Side-chain edits to a nanobody designed against glycine cleavage system protein H

A protein surface that mixes exposed hydrophobic side chains with carboxylates poses a chemical problem: a binder must cover the former without stripping the latter of polar partners. The site examined here, on glycine cleavage system protein H from Periweissella, was such a surface, built mainly from strands and loops.

Target sequence: MSEKWYWTVEGADGRVRIGLTDQTRTELGDVSFVDLPKIGTVLAIGDALASIEATKAVLDFDTPFAGTVVAVNTVAIDKPSILSNSSQDDNWLVVLKN

Starting nanobody sequence: QVQLQESGGGLVQPGGSLRLSCAASGFTSKAPYDSWVRQAPGEGREWVSFIMIISGRAYYADSVKGRFTIARDNVKNTLYLLMDSLKSDDTAVYYCAKRVPTEYGGAVDYWGQGTQVTVSS

Folding the sequences together gives this model.
């Protein structure tokens, strides 16, 4: 099994947006809690990126990339259920900048 | 072995203050949140507060907002509940709780034995 839990979208200046794949959302079910790092947090590979509690699973996700958190999905912090939606505009977690 | 041990309860007058502690051992710090739950005599368990492990965001029941503060010392792996302006309605056994993910995608809930808080004149 080599599929990643995450999708990425690369942006300007070394920014990478990271979110949940369709497969990961299916494994989770309906998301009820999400915890994300604060903007400005410096992450090394393997550091905690997200904790998600959902109807089928409670999963911790470690960052696959080093970088500084420059954006977080604040709508998801207040309404975690949007992470279960199929749109990448909804199911993204953070933007990292290396 | 995983263990949660509460302490800091006692008898206090209305308007008084207490600090509860919950020492955790054998756990990872990757759980979504740590929480305090209380149970008054003859009642069900009531959520008091929880704190998100990654962000440190804290949440409170309406009945305790502005009076209680949840905090966590990550170095000591200890959860705290600072209780101010205590009322008789706060009398209860207070439990810390930890939800720990398993390797199979599920989770296990762990509870301490509880610490008694009694607010009476």
């Amino acid at each position: 099994m080599s599929e990643k839990w995450y999708w990425t979208v690369e942006g300007a200046d070394g920014r990478v947006r990271i979110g949940l794949t369709d497969q990961t959302r299916t494994e989770l079910g309906d998301v009820s809690f999400v915890d994300l790092p604060k903007i400005g947090t410096v992450l090394a590979i393997g550091d905690a990126l997200a904790s998600i509690e959902a109807t089928k699973a409670v999963l911790d996700f470690d960052t696959p990339f080093a970088g500084t958190v420059v954006a977080v999905n604040t709508v998801a912090i207040d309404k975690p259920s949007i992470l279960s939606n199929s749109s990448q505009d909804d199911n993204w977690l953070v933007v990292l900048k290396n | 072995q995983v263990q949660l041990q509460e302490s800091g309860g006692g008898l206090v007058q209305p308007g008084g203050s207490l600090r509860l502690s919950c020492a955790a051992s054998g756990f990872t710090s990757k759980a979504p949140y740590d929480s305090w739950v209380r149970q008054a005599p003859g009642e069900g368990r009531e959520w008091v507060s929880f704190i998100m492990i990654i962000s440190g965001r804290a949440y409170y029941a309406d009945s305790v907002k502005g009076r209680f503060t949840i905090a966590r010392d990550n170095v000591k792996n200890t959860l705290y509940l600072l209780m101010d302006s205590l009322k008789s309605d706060d009398t209860a056994v207070y439990y810390c709780a930890k939800r720990v993910p398993t390797e199979y995608g599920g989770a296990v809930d762990y509870w301490g034995q509880g610490t008694q808080v009694t607010v009476s004149s």

Every structure and every verdict on binding came from computation, and none was measured. Numbering ran sequentially along each chain, not by an antibody scheme. Each mutant was compared with the template, meaning the best design up to that point.

In the starting model, the binder's CDR2 loop hydrogen-bonded to target Asp35, while binder Tyr33, Phe50 and Met52 gathered around target Phe33. CDR3 reached target Glu53 and Val58.

The first mutant was Ile54Leu/Arg57Val/Gly106Met. In CDR2, Ile54 had hydrogen-bonded through its backbone to target Asp35 and packed against Asp35, Pro37, Ala48 and Ala50, while Arg57 lay on target Ile77. Gly106 in CDR3 had grazed target Val58. Assessed against the target, the mutant showed a predicted loss in affinity. It could not be placed reliably, and no single edit could be blamed.

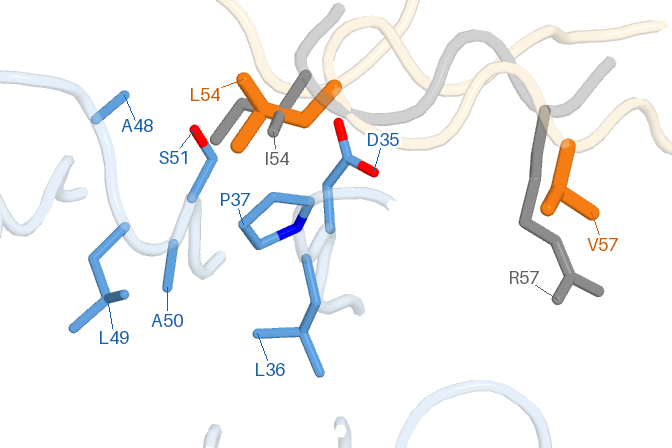
Ile54Leu and Arg57Val near target Asp35, Pro37 and Ala48, with old side chains gray, new ones orange and target residues blue. Dashes in these pictures mark polar contacts in a single prediction; a bond that most other predictions lack is treated as absent in the text.

Pro32Arg/Ile54Phe/Gly105Glu altered all three loops, including the Ile54 contact. Pro32 in CDR1 had brushed target Asp35, Ser51, Glu53 and Val58, and Gly105 in CDR3 had shared a main-chain hydrogen bond with target Val58. Were the binder to take on these edits, the expected result would be a loss of binding. No dependable complex emerged to explain why.

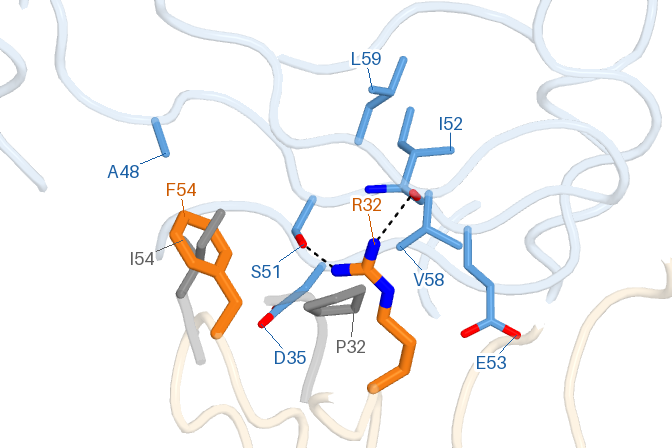
Ile54Phe and Pro32Arg with target Asp35, Ala48, Ser51, Glu53 and Val58.

Ile54Arg/Gly105Tyr/Ala107Thr changed two of the same positions along with CDR3 Ala107, which had rested on target Val58. With these edits, the binder was predicted to rank below the template. Its position on the target was uncertain. A charge at the largely nonpolar Ile54 contact may have contributed, but that edit was not isolated.

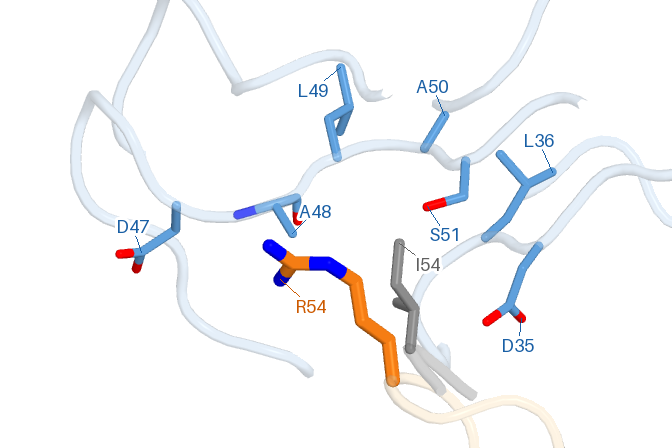
Ile54Arg, laid onto the earlier design's pose, near target Asp35, Asp47, Ala48 and Ala50.

Ile53His replaced a CDR2 residue whose backbone had hydrogen-bonded to target Asp35. The edit rendered the binder neither more nor less potent in predicted binding, and it was not kept. His53 made the same bond, which suggested that the main chain mattered more here than the side chain.

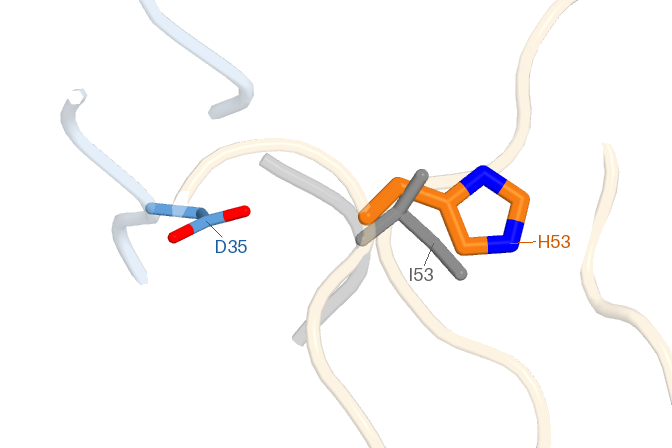
Ile53His beside target Asp35.

Ile54Phe alone put an aromatic ring where isoleucine had met target Asp35, Pro37, Ala48 and Ala50. Introduced into this binder, it was a setback for computed binding, and the starting design remained the template. The model offered no trustworthy arrangement of the two proteins. A broad, rigid ring may not have fitted while the backbone stayed within reach of Asp35.

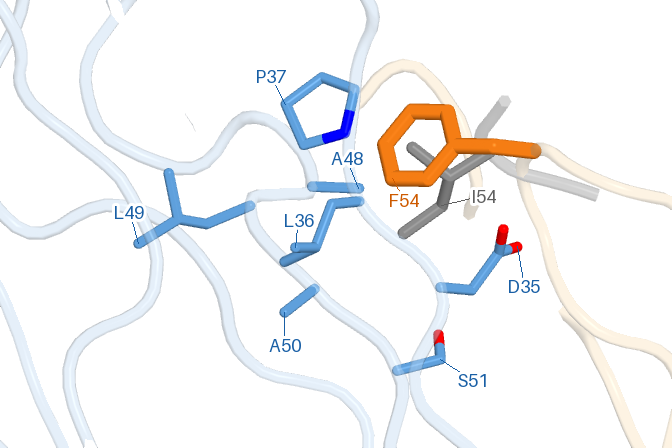
Ile54Phe with target Asp35, Pro37, Ala48 and Ala50.

Pro32Leu replaced the CDR1 proline that had only skimmed target Asp35, Ser51, Glu53 and Val58. Evaluated against the target, it gave a predicted gain in affinity and became the template. Leu32 packed against target Phe33, Ser51 and Val58, while binder Arg99 lost its packing, though not its salt bridge, with target Glu53. The longer aliphatic side chain probably filled space that proline had left open.

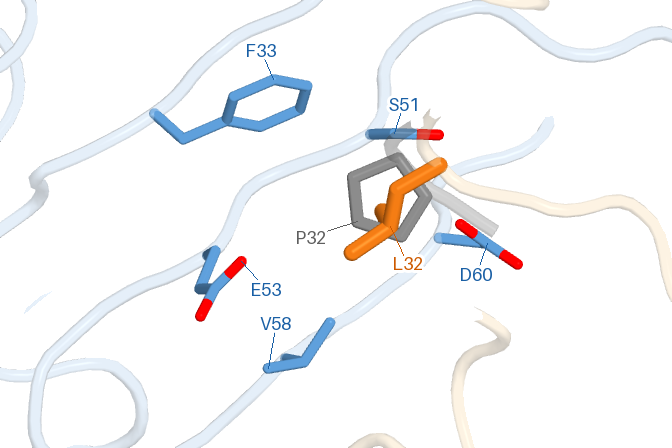
Pro32Leu among target Phe33, Ser51, Glu53 and Val58.

Met52Phe changed a CDR2 residue that had lain against target Phe33 and Asp35. Were the binder to adopt it, the predicted result would be improved binding, so it joined Leu32 in the template. Phe52 touched the same partners, and the contacts alone did not explain the gain. A ring may have matched the target's phenylalanine better than flexible methionine did, with less freedom to lose on binding.

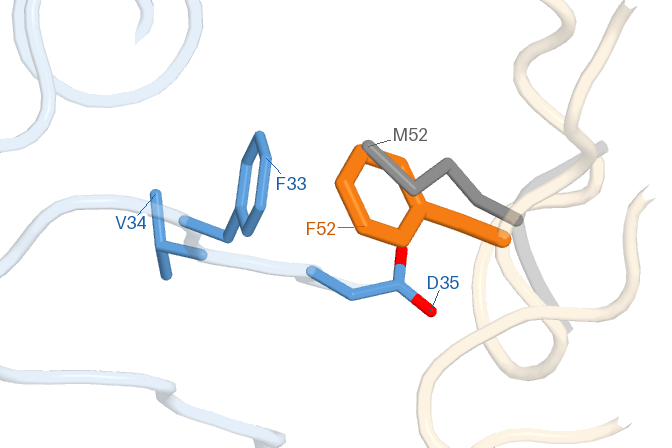
Met52Phe beside target Phe33, Val34 and Asp35.

Leu32Trp/Tyr33Phe/Gly106Ser followed. In the updated template, Leu32 had contacted target Phe33, Ser51 and Glu53, its CDR1 neighbor Tyr33 had leaned on target Phe33, and Gly106 had just reached target Val58. With these edits, the binder was expected to rank far below the template. No credible binding mode was found. Crowding by tryptophan was plausible, but could not be separated from the other changes.

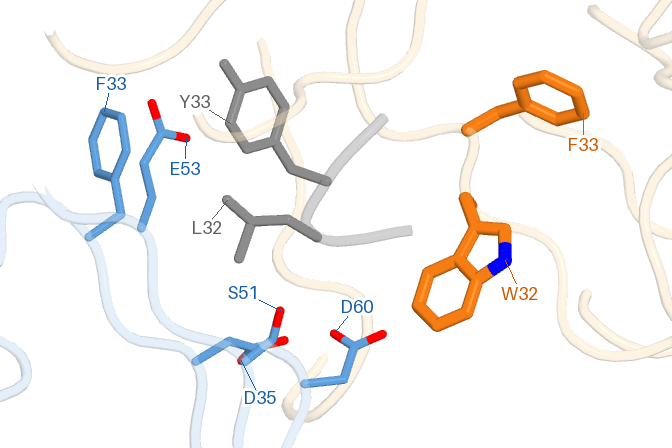
Leu32Trp and Tyr33Phe, laid onto the earlier design's pose, near target Phe33, Ser51 and Glu53.

Phe52Leu/Ser55Thr/Gly105Lys removed the ring lying on target Phe33 and Asp35, and changed both the CDR2 serine hydrogen-bonded to target Asp35 and the glycine paired with target Val58. The edits rendered the binder far less potent in modelled binding. Its placement was unresolved, and because each edit altered an established contact, any of them could have been responsible.

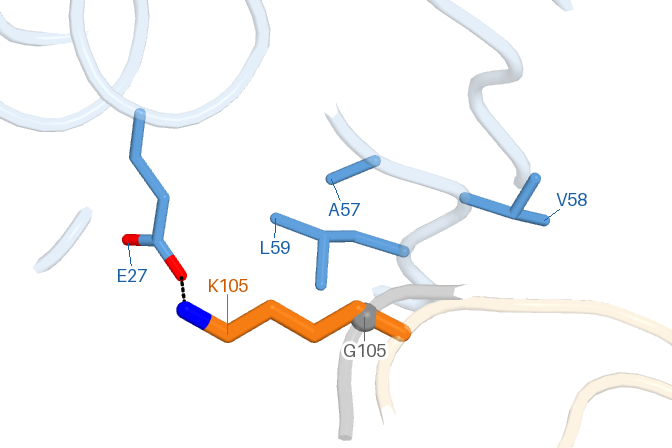
Gly105Lys with target Glu27, Ala57, Val58 and Leu59.

Ile54Tyr replaced an isoleucine that by now touched target Ser51 as well as Asp35, Pro37, Ala48 and Ala50. Introduced into the template, it was a large setback for predicted binding. No contacts could be assigned with confidence. As with phenylalanine, the ring was probably the wrong shape for this patch, and a hydroxyl offered no apparent remedy.

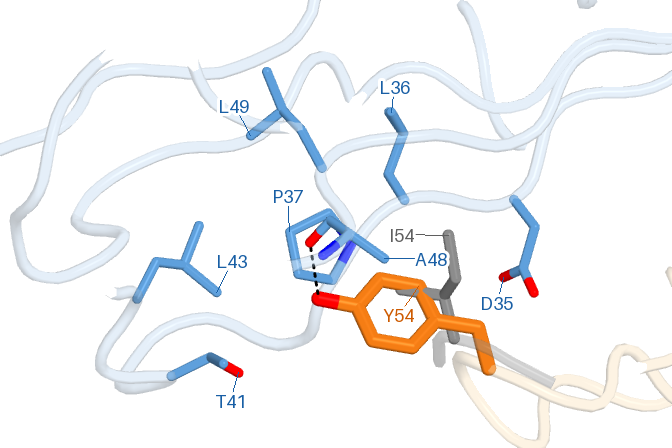
Ile54Tyr near target Asp35, Pro37, Leu43 and Ala48.

Lys30Tyr/Leu32Gln/Ile54Lys changed CDR1 Lys30, then resting on target Ala48, together with the leucine against target Phe33 and the isoleucine against target Pro37. Judged against the target, the mutant showed a large computed loss in affinity. It had no well-defined docking position. Making two aliphatic contacts polar was a likely cost, although each edit's share was unknown.

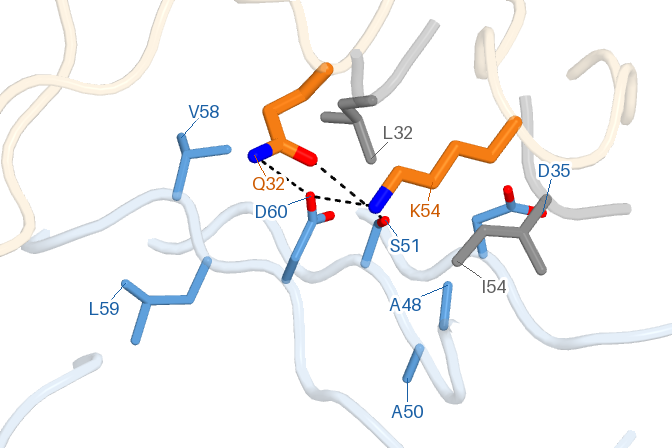
Ile54Lys and Leu32Gln with target Asp35, Ala48, Ser51 and Val58.

Leu32Arg alone placed a cation where leucine had met target Phe33, Ser51 and Glu53. Were the binder to carry it, a severe loss of binding would be expected. The modelled complex was unreliable. Despite the carboxylates nearby, this position seemed to suit a moderately sized nonpolar group, perhaps because guanidinium is costly to remove from water.

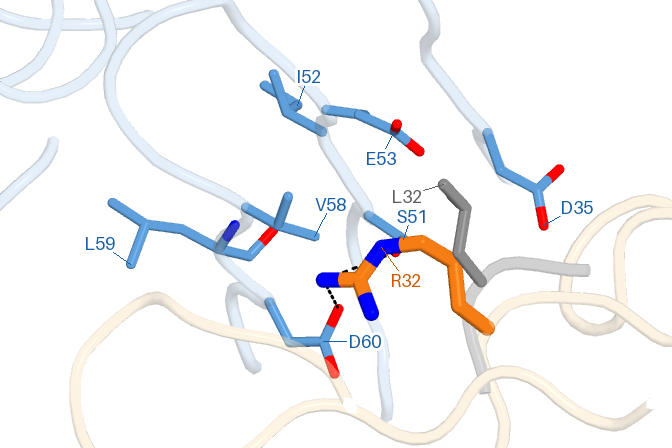
Leu32Arg near target Asp35, Ser51, Glu53 and Asp60.

Ile54Asp put a short acidic side chain in place of the CDR2 isoleucine that had bonded through its backbone to target Asp35 and rested against Asp35, Pro37, Ala48, Ala50 and Ser51. With this edit, the binder's predicted rank fell far below the template's. No convincing bound arrangement was obtained. Aspartate probably gave up the nonpolar packing, and its charge may also have been repelled by target Asp35.

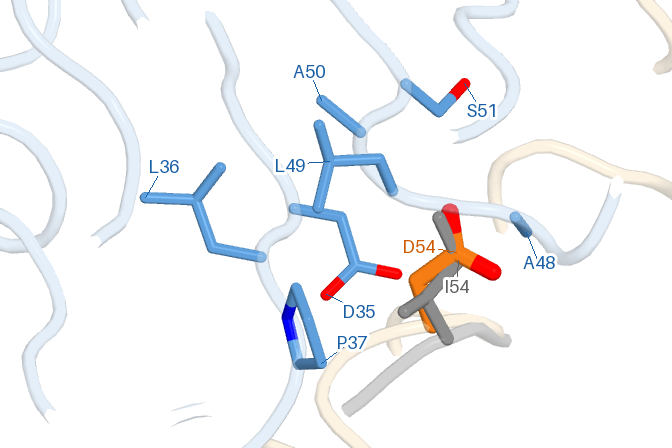
Ile54Asp, laid onto the earlier design's pose, near target Asp35, Pro37, Ala48 and Ala50.

Arg99Ser shortened the CDR3 residue that had formed a salt bridge with target Glu53. The edit rendered the binder far less potent in predicted binding. Ser99 made no persistent contact, and binder Tyr33 lost its packing against target Phe33. Short and neutral, serine probably left the glutamate without an important countercharge.

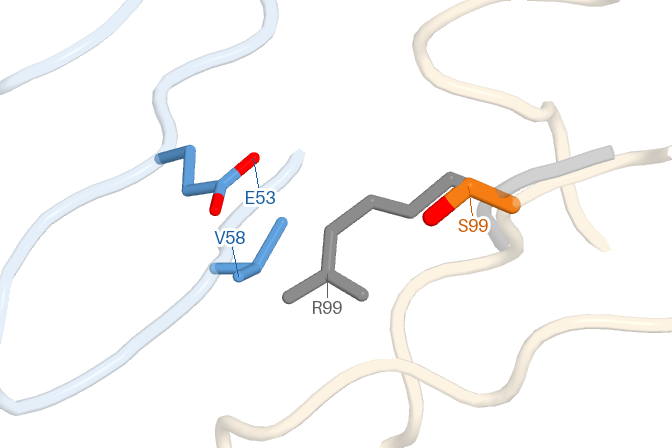
Arg99Ser with target Glu53 and Val58.

Arg57Gln changed the CDR2 arginine that, in this template, had hydrogen-bonded to the backbone of target Leu36 and lain along Ile77 in a target helix. Introduced into the binder, it was a setback for predicted binding. Gln57 found no lasting partner, and binder Tyr33 again parted from target Phe33. Glutamine can donate hydrogen bonds, but presumably lacked arginine's reach or charge.

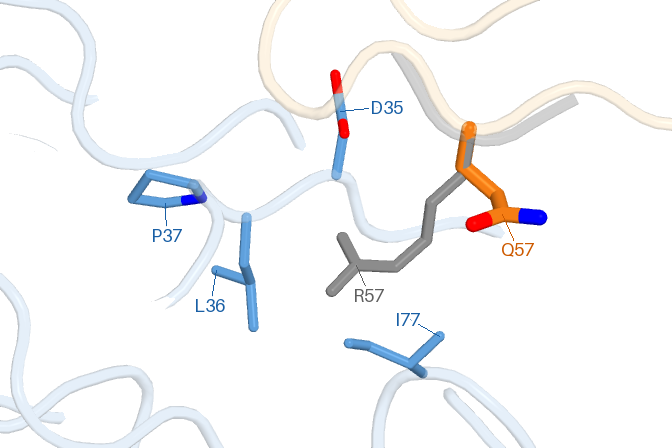
Arg57Gln near target Leu36, Pro37 and Ile77.

Pro101Ala trimmed a CDR3 residue that had touched target Val58 and Asp60. Assessed against the target, it gave essentially no change in computed affinity and was not carried forward. Ala101 kept only Val58, while binder Tyr33 lost target Phe33 and binder Ile54 lost target Ser51. These contacts therefore seemed dispensable, which suggested that the two preceding losses arose mainly from the missing arginines.

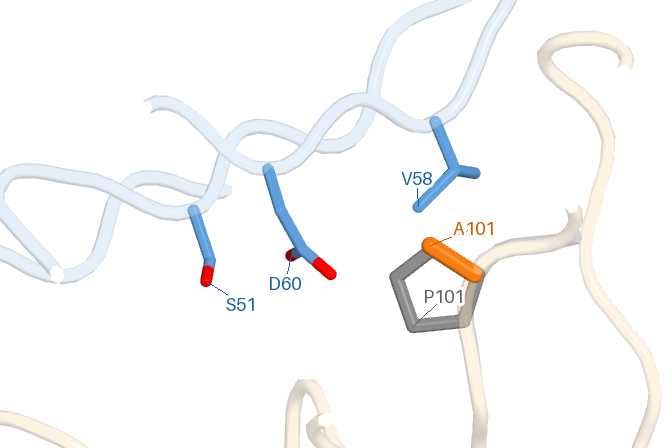
Pro101Ala with target Ser51, Val58 and Asp60.

Tyr33Arg/Gly106Leu/Val108Glu replaced the tyrosine on target Phe33, the glycine at the edge of target Val58, and a CDR3 valine with no regular target contact. Were the binder to take on these edits, the predicted result would be improved binding, and the mutant became the template. Binder Arg33 still packed against target Phe33 and added a salt bridge to Glu53. Leu106 reached target Ala57, Glu108 remained without a steady partner, and binder Arg57 gained contact with target Lys38. The ion pair and the added nonpolar packing were both plausible causes, but no edit was tested alone.

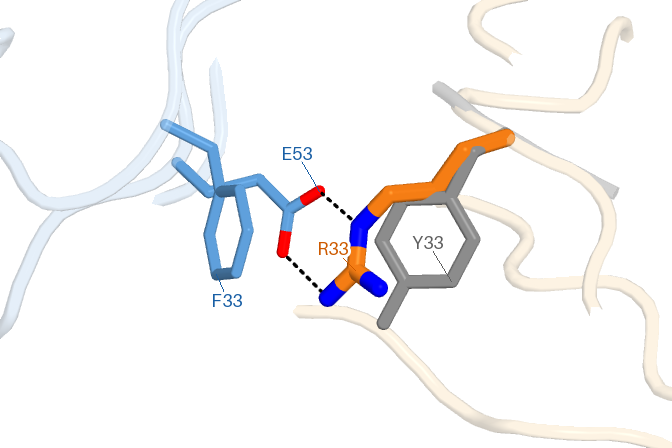
Tyr33Arg beside target Phe33 and Glu53.

Arg57Asp reversed the charge of the residue that had bonded to the target's Leu36 backbone and packed against its Lys38 and Ile77. With this edit, the binder was predicted to rank below the template, which therefore stood. Asp57 formed a salt bridge with Lys38 but gave up Leu36 and Ile77. Binder Ile54 and Leu106 picked up target Leu36 and Lys56, respectively, while binder Ala107 lost target Val58. As with glutamine, a shorter side chain apparently could not replace arginine, even with a complementary charge available.

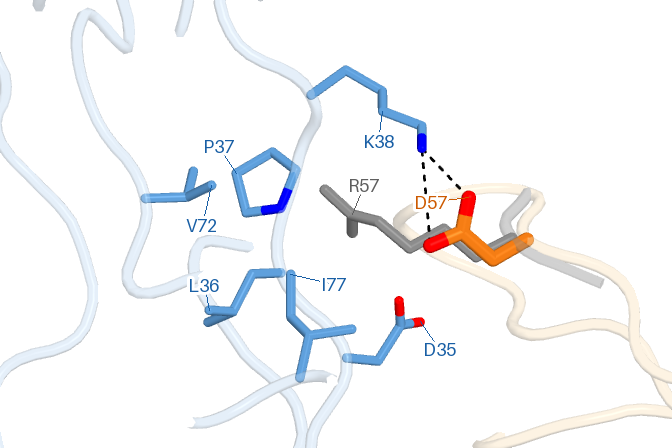
Arg57Asp near target Leu36, Lys38, Val72 and Ile77.

The best design overall carried Pro32Leu/Tyr33Arg/Met52Phe/Gly106Leu/Val108Glu. It ranked far above the starting design in predicted binding, and its interface was modelled with moderate confidence.

Final sequence: QVQLQESGGGLVQPGGSLRLSCAASGFTSKALRDSWVRQAPGEGREWVSFIFIISGRAYYADSVKGRFTIARDNVKNTLYLLMDSLKSDDTAVYYCAKRVPTEYGLAEDYWGQGTQVTVSS

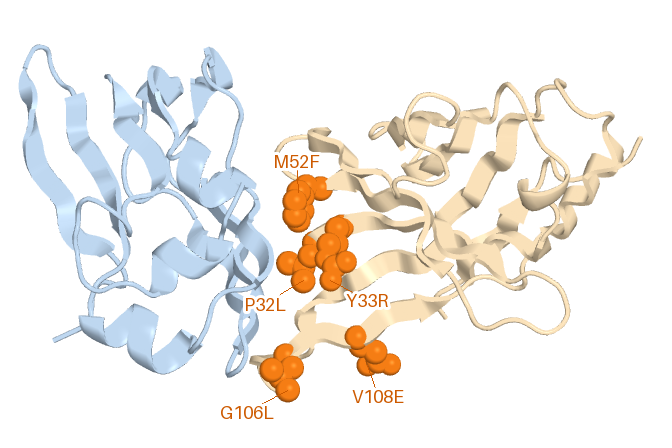
The whole final complex, with the target pale blue, the binder pale orange and side chains that differ from the start as orange spheres.

The predictions favored a binder whose CDR2 backbone at positions 53 to 55, together with the Ser55 side chain, hydrogen-bonded to target Asp35. They favored compact, branched isoleucine at position 54, against target Pro37, Ala48 and Ala50. Around target Phe33 and Val58, they preferred leucine to proline at binder position 32, and phenylalanine to methionine at 52, beside the unchanged Phe50. Long cationic side chains were favored at binder position 99, for target Glu53, and at 57, for target Leu36 and Ile77. Binder Arg33 and Leu106 were supported only as a set with Glu108, while positions 53 and 101 each tolerated the one substitution tried.

The predictions argued against aromatic or acidic residues at binder position 54, arginine at 32, and shortening the arginines at 57 and 99. Binder Gly105, paired with the main chain of target Val58, was replaced only in combinations, all predicted to bind worse, so keeping it appeared prudent, although its own contribution was not established.